The target is an HTH marR-type domain-containing protein from Lactobacillaceae.

Target sequence: MTQPSDLNNLMRSIQMKEQHLYYEQTADYQLSPSQGRALIYIDKHPGVNQKELAERFRLRGASVSTLIKKLVALDYVEKRPSRGSQDRSNRLYLTAAGTALVAQLQTIFTGVENRLVAHVTPEEVATLIRILSKIDQKLIE

Starting minibinder sequence: DLERKLAEAEELARRRIAEFLAANRDRFSDGGKVRFFDEVDSPDGGPYFVVYVEAGRSFAFLYVYITDDGLTYTIESHN

In silico complex, binder last:
Amino acid sequence: MTQPSDLNNLMRSIQMKEQHLYYEQTADYQLSPSQGRALIYIDKHPGVNQKELAERFRLRGASVSTLIKKLVALDYVEKRPSRGSQDRSNRLYLTAAGTALVAQLQTIFTGVENRLVAHVTPEEVATLIRILSKIDQKLIE
Amino acid sequence: DLERKLAEAEELARRRIAEFLAANRDRFSDGGKVRFFDEVDSPDGGPYFVVYVEAGRSFAFLYVYITDDGLTYTIESHN
């Protein structure tokens, strides 16, 4: 076994455990973590359209349409017409139920982030961020 | 159509997770706390359907993908 292999195995293990923590706490809302992140984005960017959302999450237009359709059916998102002639210019807003849910989701996501680093020092976290940023920046360039 | 493909992915996921739980009763003795989720595709070819199951310290994810050749799945588990 090599150090690059050990690092890769740890990164995969951490990601799987993070997914577990997200799903464990979000499952009762009938949402995946990615759907929850879309709600949080709409909360911070009221009036965003589907094209903007697709670009933010790097999704195909059909995938975003399906995602939005589900969020509307669950009564967390509503579409409002926008001023203009373009059909895709409909704007997305949270309902009252969606806004309440985002507050709960934000607590969950922040809690997972805090648990990720609960047993390391702030200095260690800063060092890790610096190292991972370097790796991330160069990996696919 | 995407809705039809998601329904097929859900049926496959339900069947395969039941088989997995039956084969792993030592870790998931009560069948665990099973959740079913759908995830639409991503640019990186992410899963079309995800199942999450947990029991105590054990957990597992089942992912269903839609490829040109049909549906496929993977399972990842811890403990």

All structures and binding effects described here were predicted by computer, not measured in a laboratory.

The first round changed the binder's Arg35 to Tyr, Val50 to Ser, Phe59 to Leu and Phe61 to Tyr, and predicted binding deteriorated. The variant could not be placed reliably on the target. The two phenylalanines of strand 3 had covered the target's helical stretch from Met16 to Tyr23, and Arg35 had paired with target Asp28, but no single substitution could be blamed.

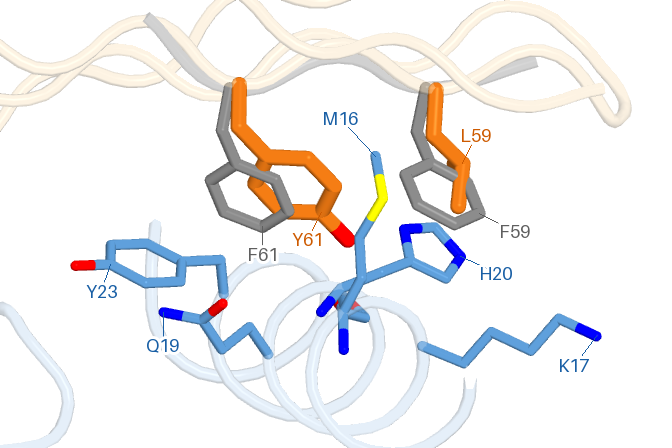
Phe61 to Tyr and Phe59 to Leu, overlaid on the earlier pose near target Met16, His20 and Tyr23, with old side chains gray, new ones orange and target residues blue. Only one of the repeated predictions is pictured each time, with dashes for its possible hydrogen bonds; the text follows the consensus of the predictions, so the two can differ.

With Arg35 to Phe alone, the binder was expected to bind far less tightly, and its position was uncertain. This strand 1 arginine had rested against target Ala27 and formed a salt bridge with Asp28. An uncharged ring cannot replace that bridge, which probably explains the loss.

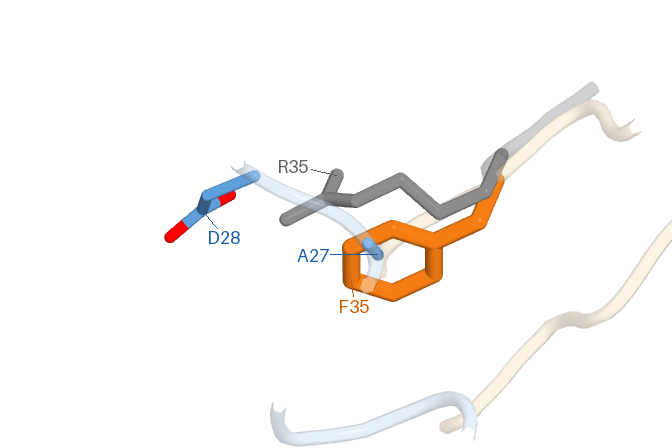
Arg35 to Phe, overlaid on the earlier pose beside target Ala27 and Asp28.

Next came Phe59 to His, whose predicted affinity was lower than the working design's. No dependable pose emerged. Phenylalanine had lain against target Met16, Lys17 and His20, and a smaller, more polar ring presumably suited their nonpolar portions less well.

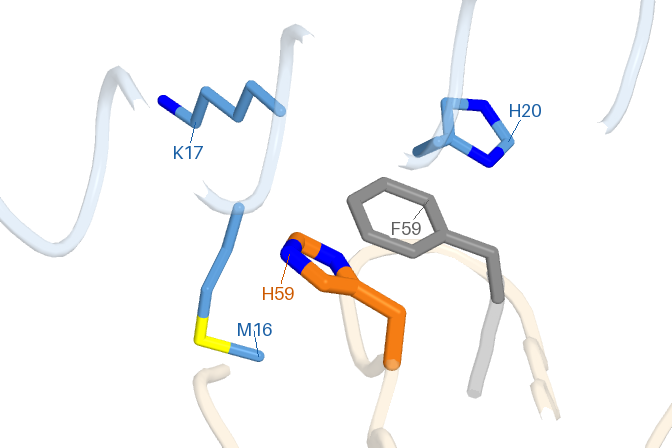
Phe59 to His beside target Met16, Lys17 and His20.

With Val50 to Thr and Tyr52 to His in place, computed binding was stronger, and this became the working design. On strand 2, Thr50 sat against target Tyr23, which valine had only grazed. His52 kept tyrosine's hydrogen bond to target His20 and its contacts with Tyr23 and Glu24, while binder Glu54 now leaned on His20. The smaller ring may have allowed a closer fit, though neither substitution was tried alone.

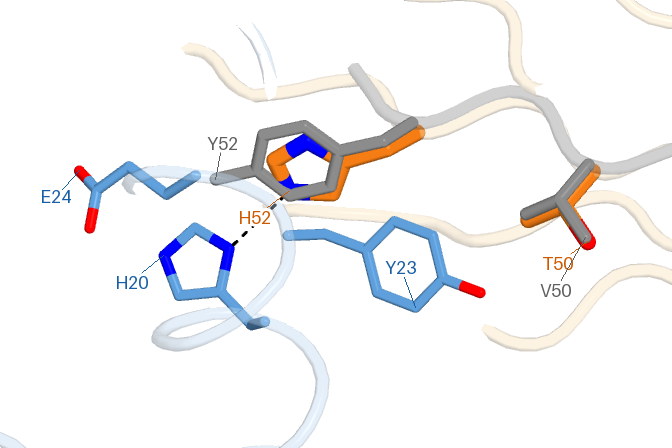
Tyr52 to His and Val50 to Thr beside target His20, Tyr23 and Glu24.

Given Asp41 to Asn, modelled binding stayed about level, so Asp41 remained. Both versions of this loop residue hydrogen-bonded to target Ser34 and Gln35, and asparagine also touched Leu59 and Leu67. The negative charge appeared dispensable.

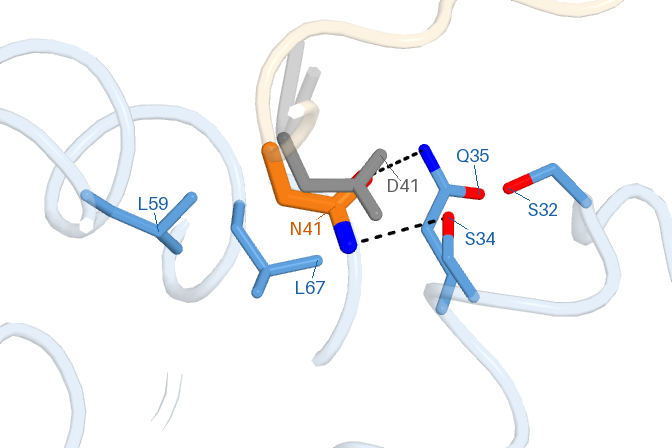
Asp41 to Asn among target Ser34, Gln35, Leu59 and Leu67.

The variant combining Phe37 to Leu, Ser42 to Leu, Tyr63 to Gln and His78 to Phe had far lower predicted affinity. It found no trustworthy placement. Phe37, on strand 1, had spanned target Tyr23, Ala27, Leu31 and Ser32, making its ring a plausible loss. However, His78 had also touched target Lys17, while Ser42 and Tyr63 were peripheral.

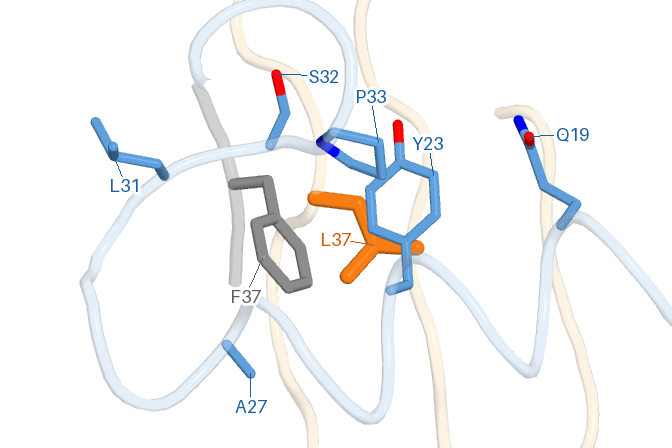
Phe37 to Leu, overlaid on the earlier pose near target Tyr23, Ala27, Leu31 and Ser32.

For Glu3 to Lys, Val40 to Leu, Glu76 to Asp and Ser77 to Glu, predicted binding deteriorated. Reversing the charge on the binder's first helix removed a salt bridge to target Lys69. In the loop, Val40 had contacted target Ser63, Thr66 and Leu67, with a backbone hydrogen bond to Ser63, whereas leucine kept only Leu67. Either loss could have mattered, while the two strand 4 substitutions left contacts unchanged.

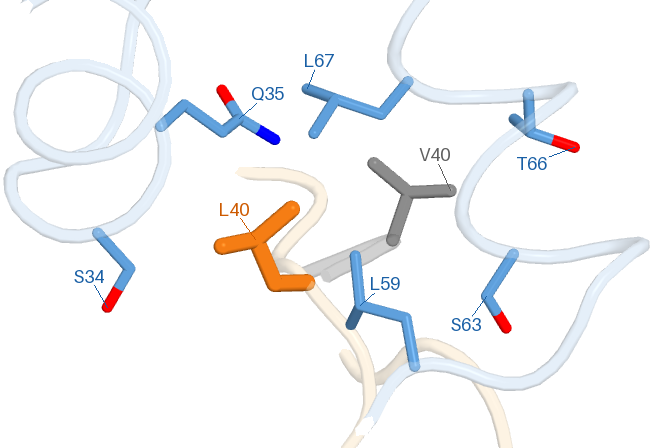
Val40 to Leu near target Ser63, Thr66 and Leu67.

With Glu39 to Arg and Glu54 to Arg, the binder was expected to bind much less tightly. Its placement became unreliable. Glu39, in the loop, had hydrogen-bonded to target Tyr23. Arginine at position 54 might have complemented target Glu24, but any such benefit was hidden in this double charge reversal.

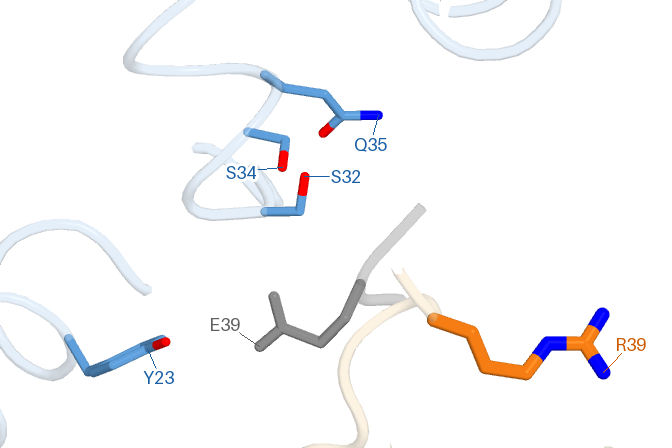
Glu39 to Arg near target Tyr23, Ser32, Ser34 and Gln35.

The Asp41 to Arg variant seemed, by prediction, to match the working design's affinity, and was not kept. Arginine gave up the hydrogen bonds to target Ser34 and Gln35 and merely brushed Leu59 and Ser63. Together with the asparagine result, this suggested a tolerant position whose hydrogen bonds added little.

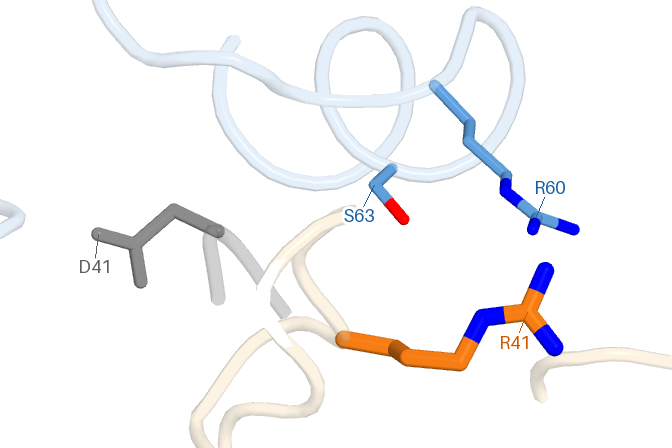
Asp41 to Arg near target Arg60 and Ser63, with the old binder overlaid on the new pose.

With Phe37 to Ile, Val40 to Gln, Tyr48 to Asp and His78 to Tyr in place, computed binding was weaker. Ile37 retained only target Tyr23, Gln40 left the Ser63, Thr66 and Leu67 patch, and Tyr78 lost Lys17. Asp48 gained a salt bridge to target Arg60, and new hydrogen bonds formed elsewhere. These apparently could not offset the lost packing and the broken bridges from binder Glu3 and Asp38 to target Lys69 and Lys70.

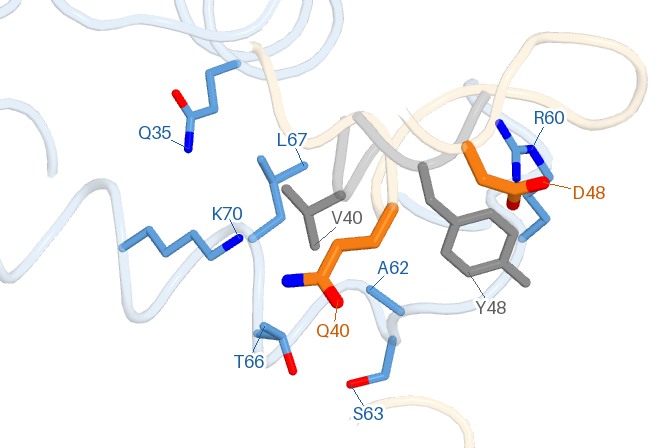
Val40 to Gln and Tyr48 to Asp near target Arg60, Ser63, Thr66 and Leu67.

Given Thr50 to Tyr, modelled binding dropped sharply. Tyrosine itself gained a hydrogen bond to target Tyr23 and contact with Pro33. Yet binder Phe37 lost target Ala27, Asp38 lost its backbone hydrogen bond to Gln35, and Glu39 switched from Tyr23 to Ser34. The bulky ring probably displaced its neighbours, showing how a residue can gain contacts at the whole interface's expense.

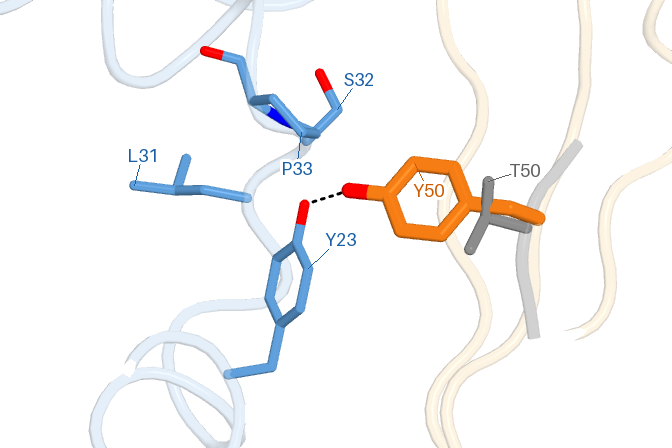
Thr50 to Tyr beside target Tyr23 and Pro33.

The variant carrying Glu3 to Ser, Asp38 to Asn, Glu39 to Trp and Tyr48 to Pro had far lower predicted affinity. No convincing complex formed in the model. It removed the acids paired with target Lys69, Lys70 and Tyr23, and put proline, which disrupts sheet hydrogen bonding, into strand 2. Any of these could have contributed.

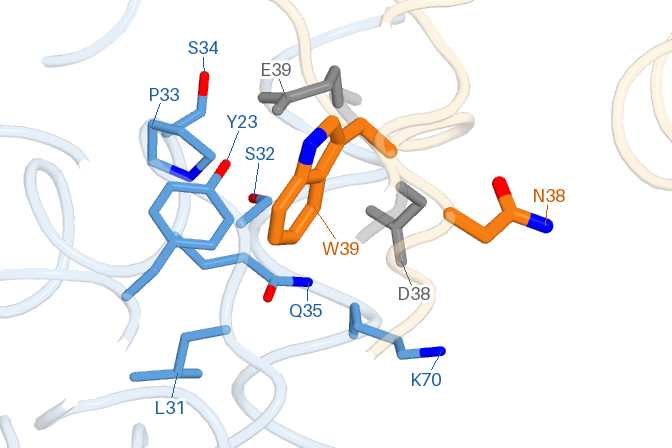
Glu39 to Trp and Asp38 to Asn near target Tyr23, Gln35 and Lys70.

For Asp44 to Thr, Glu54 to Trp, Phe59 to Leu and Glu76 to Gln, predicted binding deteriorated greatly. The pose was again unresolved. Positions 54 and 59 had both adjoined target His20, so enlarging one while shrinking the other may have spoiled that fit.

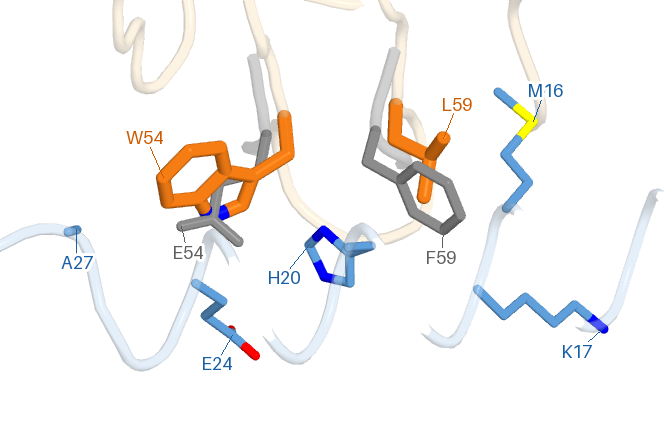
Phe59 to Leu and Glu54 to Trp near target Met16, Lys17, His20 and Glu24.

With Glu54 to Met, the binder was expected to bind more tightly, and the substitution joined the working design. Glutamate had touched target His20 but sat close to the like-charged Glu24. Methionine nestled against both, probably trading repulsion for packing with a flexible, neutral side chain.

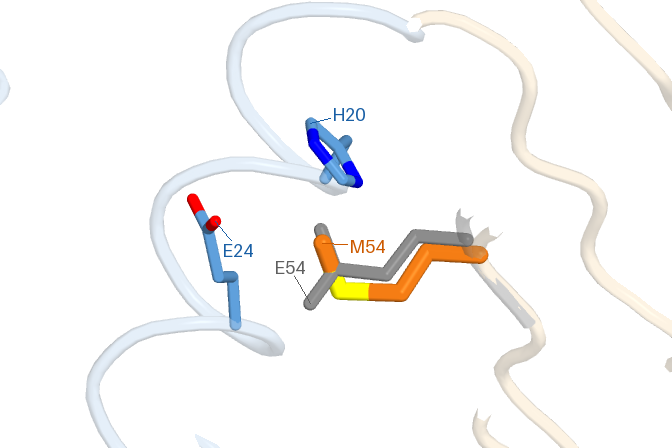
Glu54 to Met beside target His20 and Glu24.

The next round made Phe37 to Tyr, Val40 to His, Phe61 to Trp and Tyr63 to Asn, and predicted affinity was far lower. Tyr37 lost target Ala27 and Ser32, His40 lost Ser63 and Leu67, Trp61 exchanged Tyr23 for Met16, and Asn63 made no lasting contact. The bridge from binder Arg35 to target Asp28 also broke. The three larger side chains may have unseated the sheet.

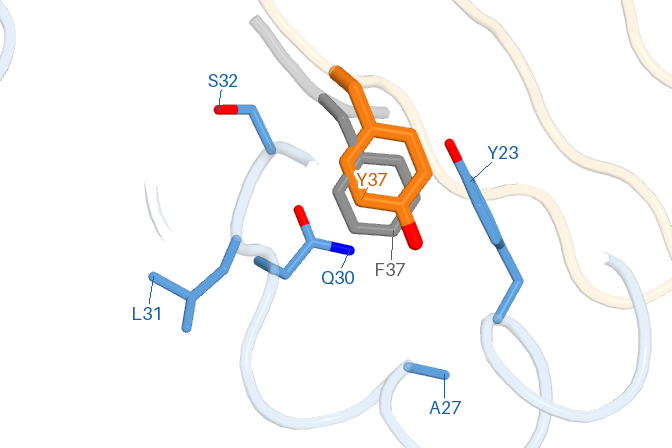
Phe37 to Tyr near target Tyr23, Ala27, Leu31 and Ser32.

With Arg35 to Glu, Phe37 to Leu, Tyr48 to Phe and Phe59 to Leu in place, computed binding was much weaker. The variant could not be positioned with confidence. It put an acid where arginine had paired with target Asp28, removed two interface rings, and deleted the hydroxyl available to bond with target Arg60, leaving several plausible causes.

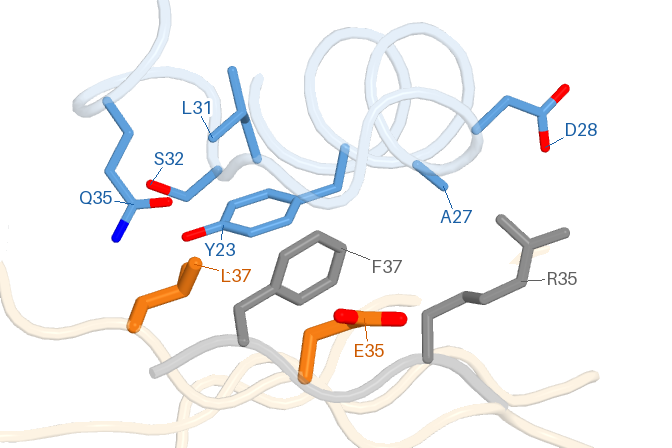
Phe37 to Leu and Arg35 to Glu, overlaid on the earlier pose near target Tyr23, Ala27 and Asp28.

Given Asp44 to Pro and Tyr63 to Arg, modelled binding dropped steeply. Both original residues had only skimmed the target. Arg63, on strand 3, gained a hydrogen bond to target Gln19, but binder Arg35 lost its bridge to Asp28, and Phe37 slipped off Ala27 and Leu31. Proline may have reshaped the loop, although the cause of the shift was unclear.

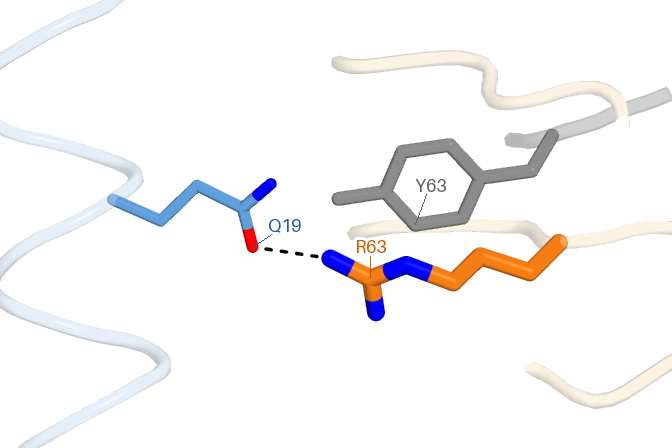
Tyr63 to Arg beside target Gln19.

The variant combining Asp44 to Pro and Tyr63 to Arg with Tyr48 to Leu and Phe49 to Leu had higher predicted affinity, and became the working design. Neither strand 2 leucine held steady contact with the target, and Tyr48's hydrogen bond to target Arg60 was gone. Pro44 and Arg63 made only glancing contacts, while binder Asp38 gained a hydrogen bond to target Gln35 and packing against Lys70. The leucine pair reversed the previous round's outcome, perhaps by accommodating the altered loop, but the contacts alone did not explain this.

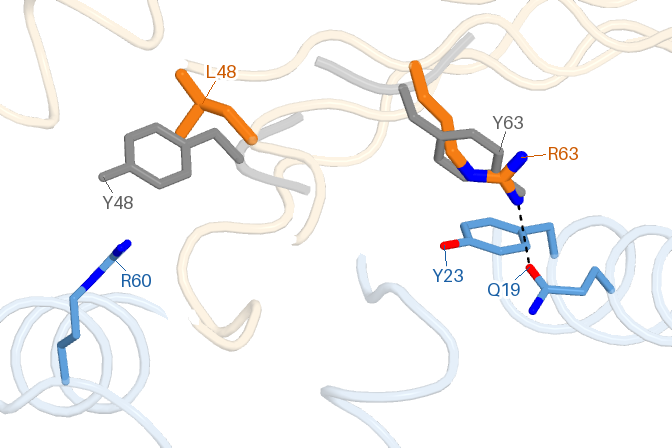
Tyr63 to Arg and Tyr48 to Leu near target Gln19, Tyr23 and Arg60.

That design was the best overall, with a confidently modelled interface and far better predicted binding than the start. It carried Asp44 to Pro, Tyr48 to Leu, Phe49 to Leu, Val50 to Thr, Tyr52 to His, Glu54 to Met and Tyr63 to Arg.

Final sequence: DLERKLAEAEELARRRIAEFLAANRDRFSDGGKVRFFDEVDSPPGGPLLTVHVMAGRSFAFLRVYITDDGLTYTIESHN

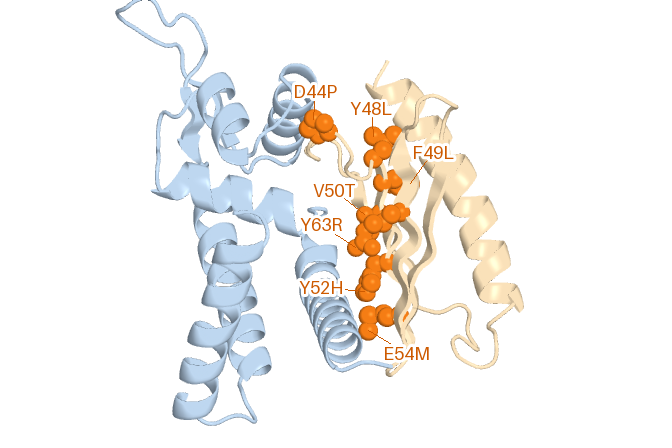
The final complex, with the target pale blue, the binder pale orange and the changed side chains as orange spheres.

The predictions favor a binder whose sheet covers the target's helix from Met16 to Asp28. On the binder, that means phenylalanine at position 59, positively charged arginine at 35, a small residue such as threonine at 50, and neutral methionine at 54, each supported by a single substitution. They also favor phenylalanines at 37 and 61, histidine at 52, compact valine at 40, and acids at 3, 38 and 39 facing target Lys69, Lys70 and Tyr23, although these were only varied in combinations. Position 41 appears flexible in its requirements. The predictions disfavor an acid at 54 beside target Glu24, a bulky ring at 50, Pro44 and Arg63 together without the leucines at 48 and 49, and new hydrogen bonds that come at the cost of the contacts made by binder Arg35, Phe37 and Asp38.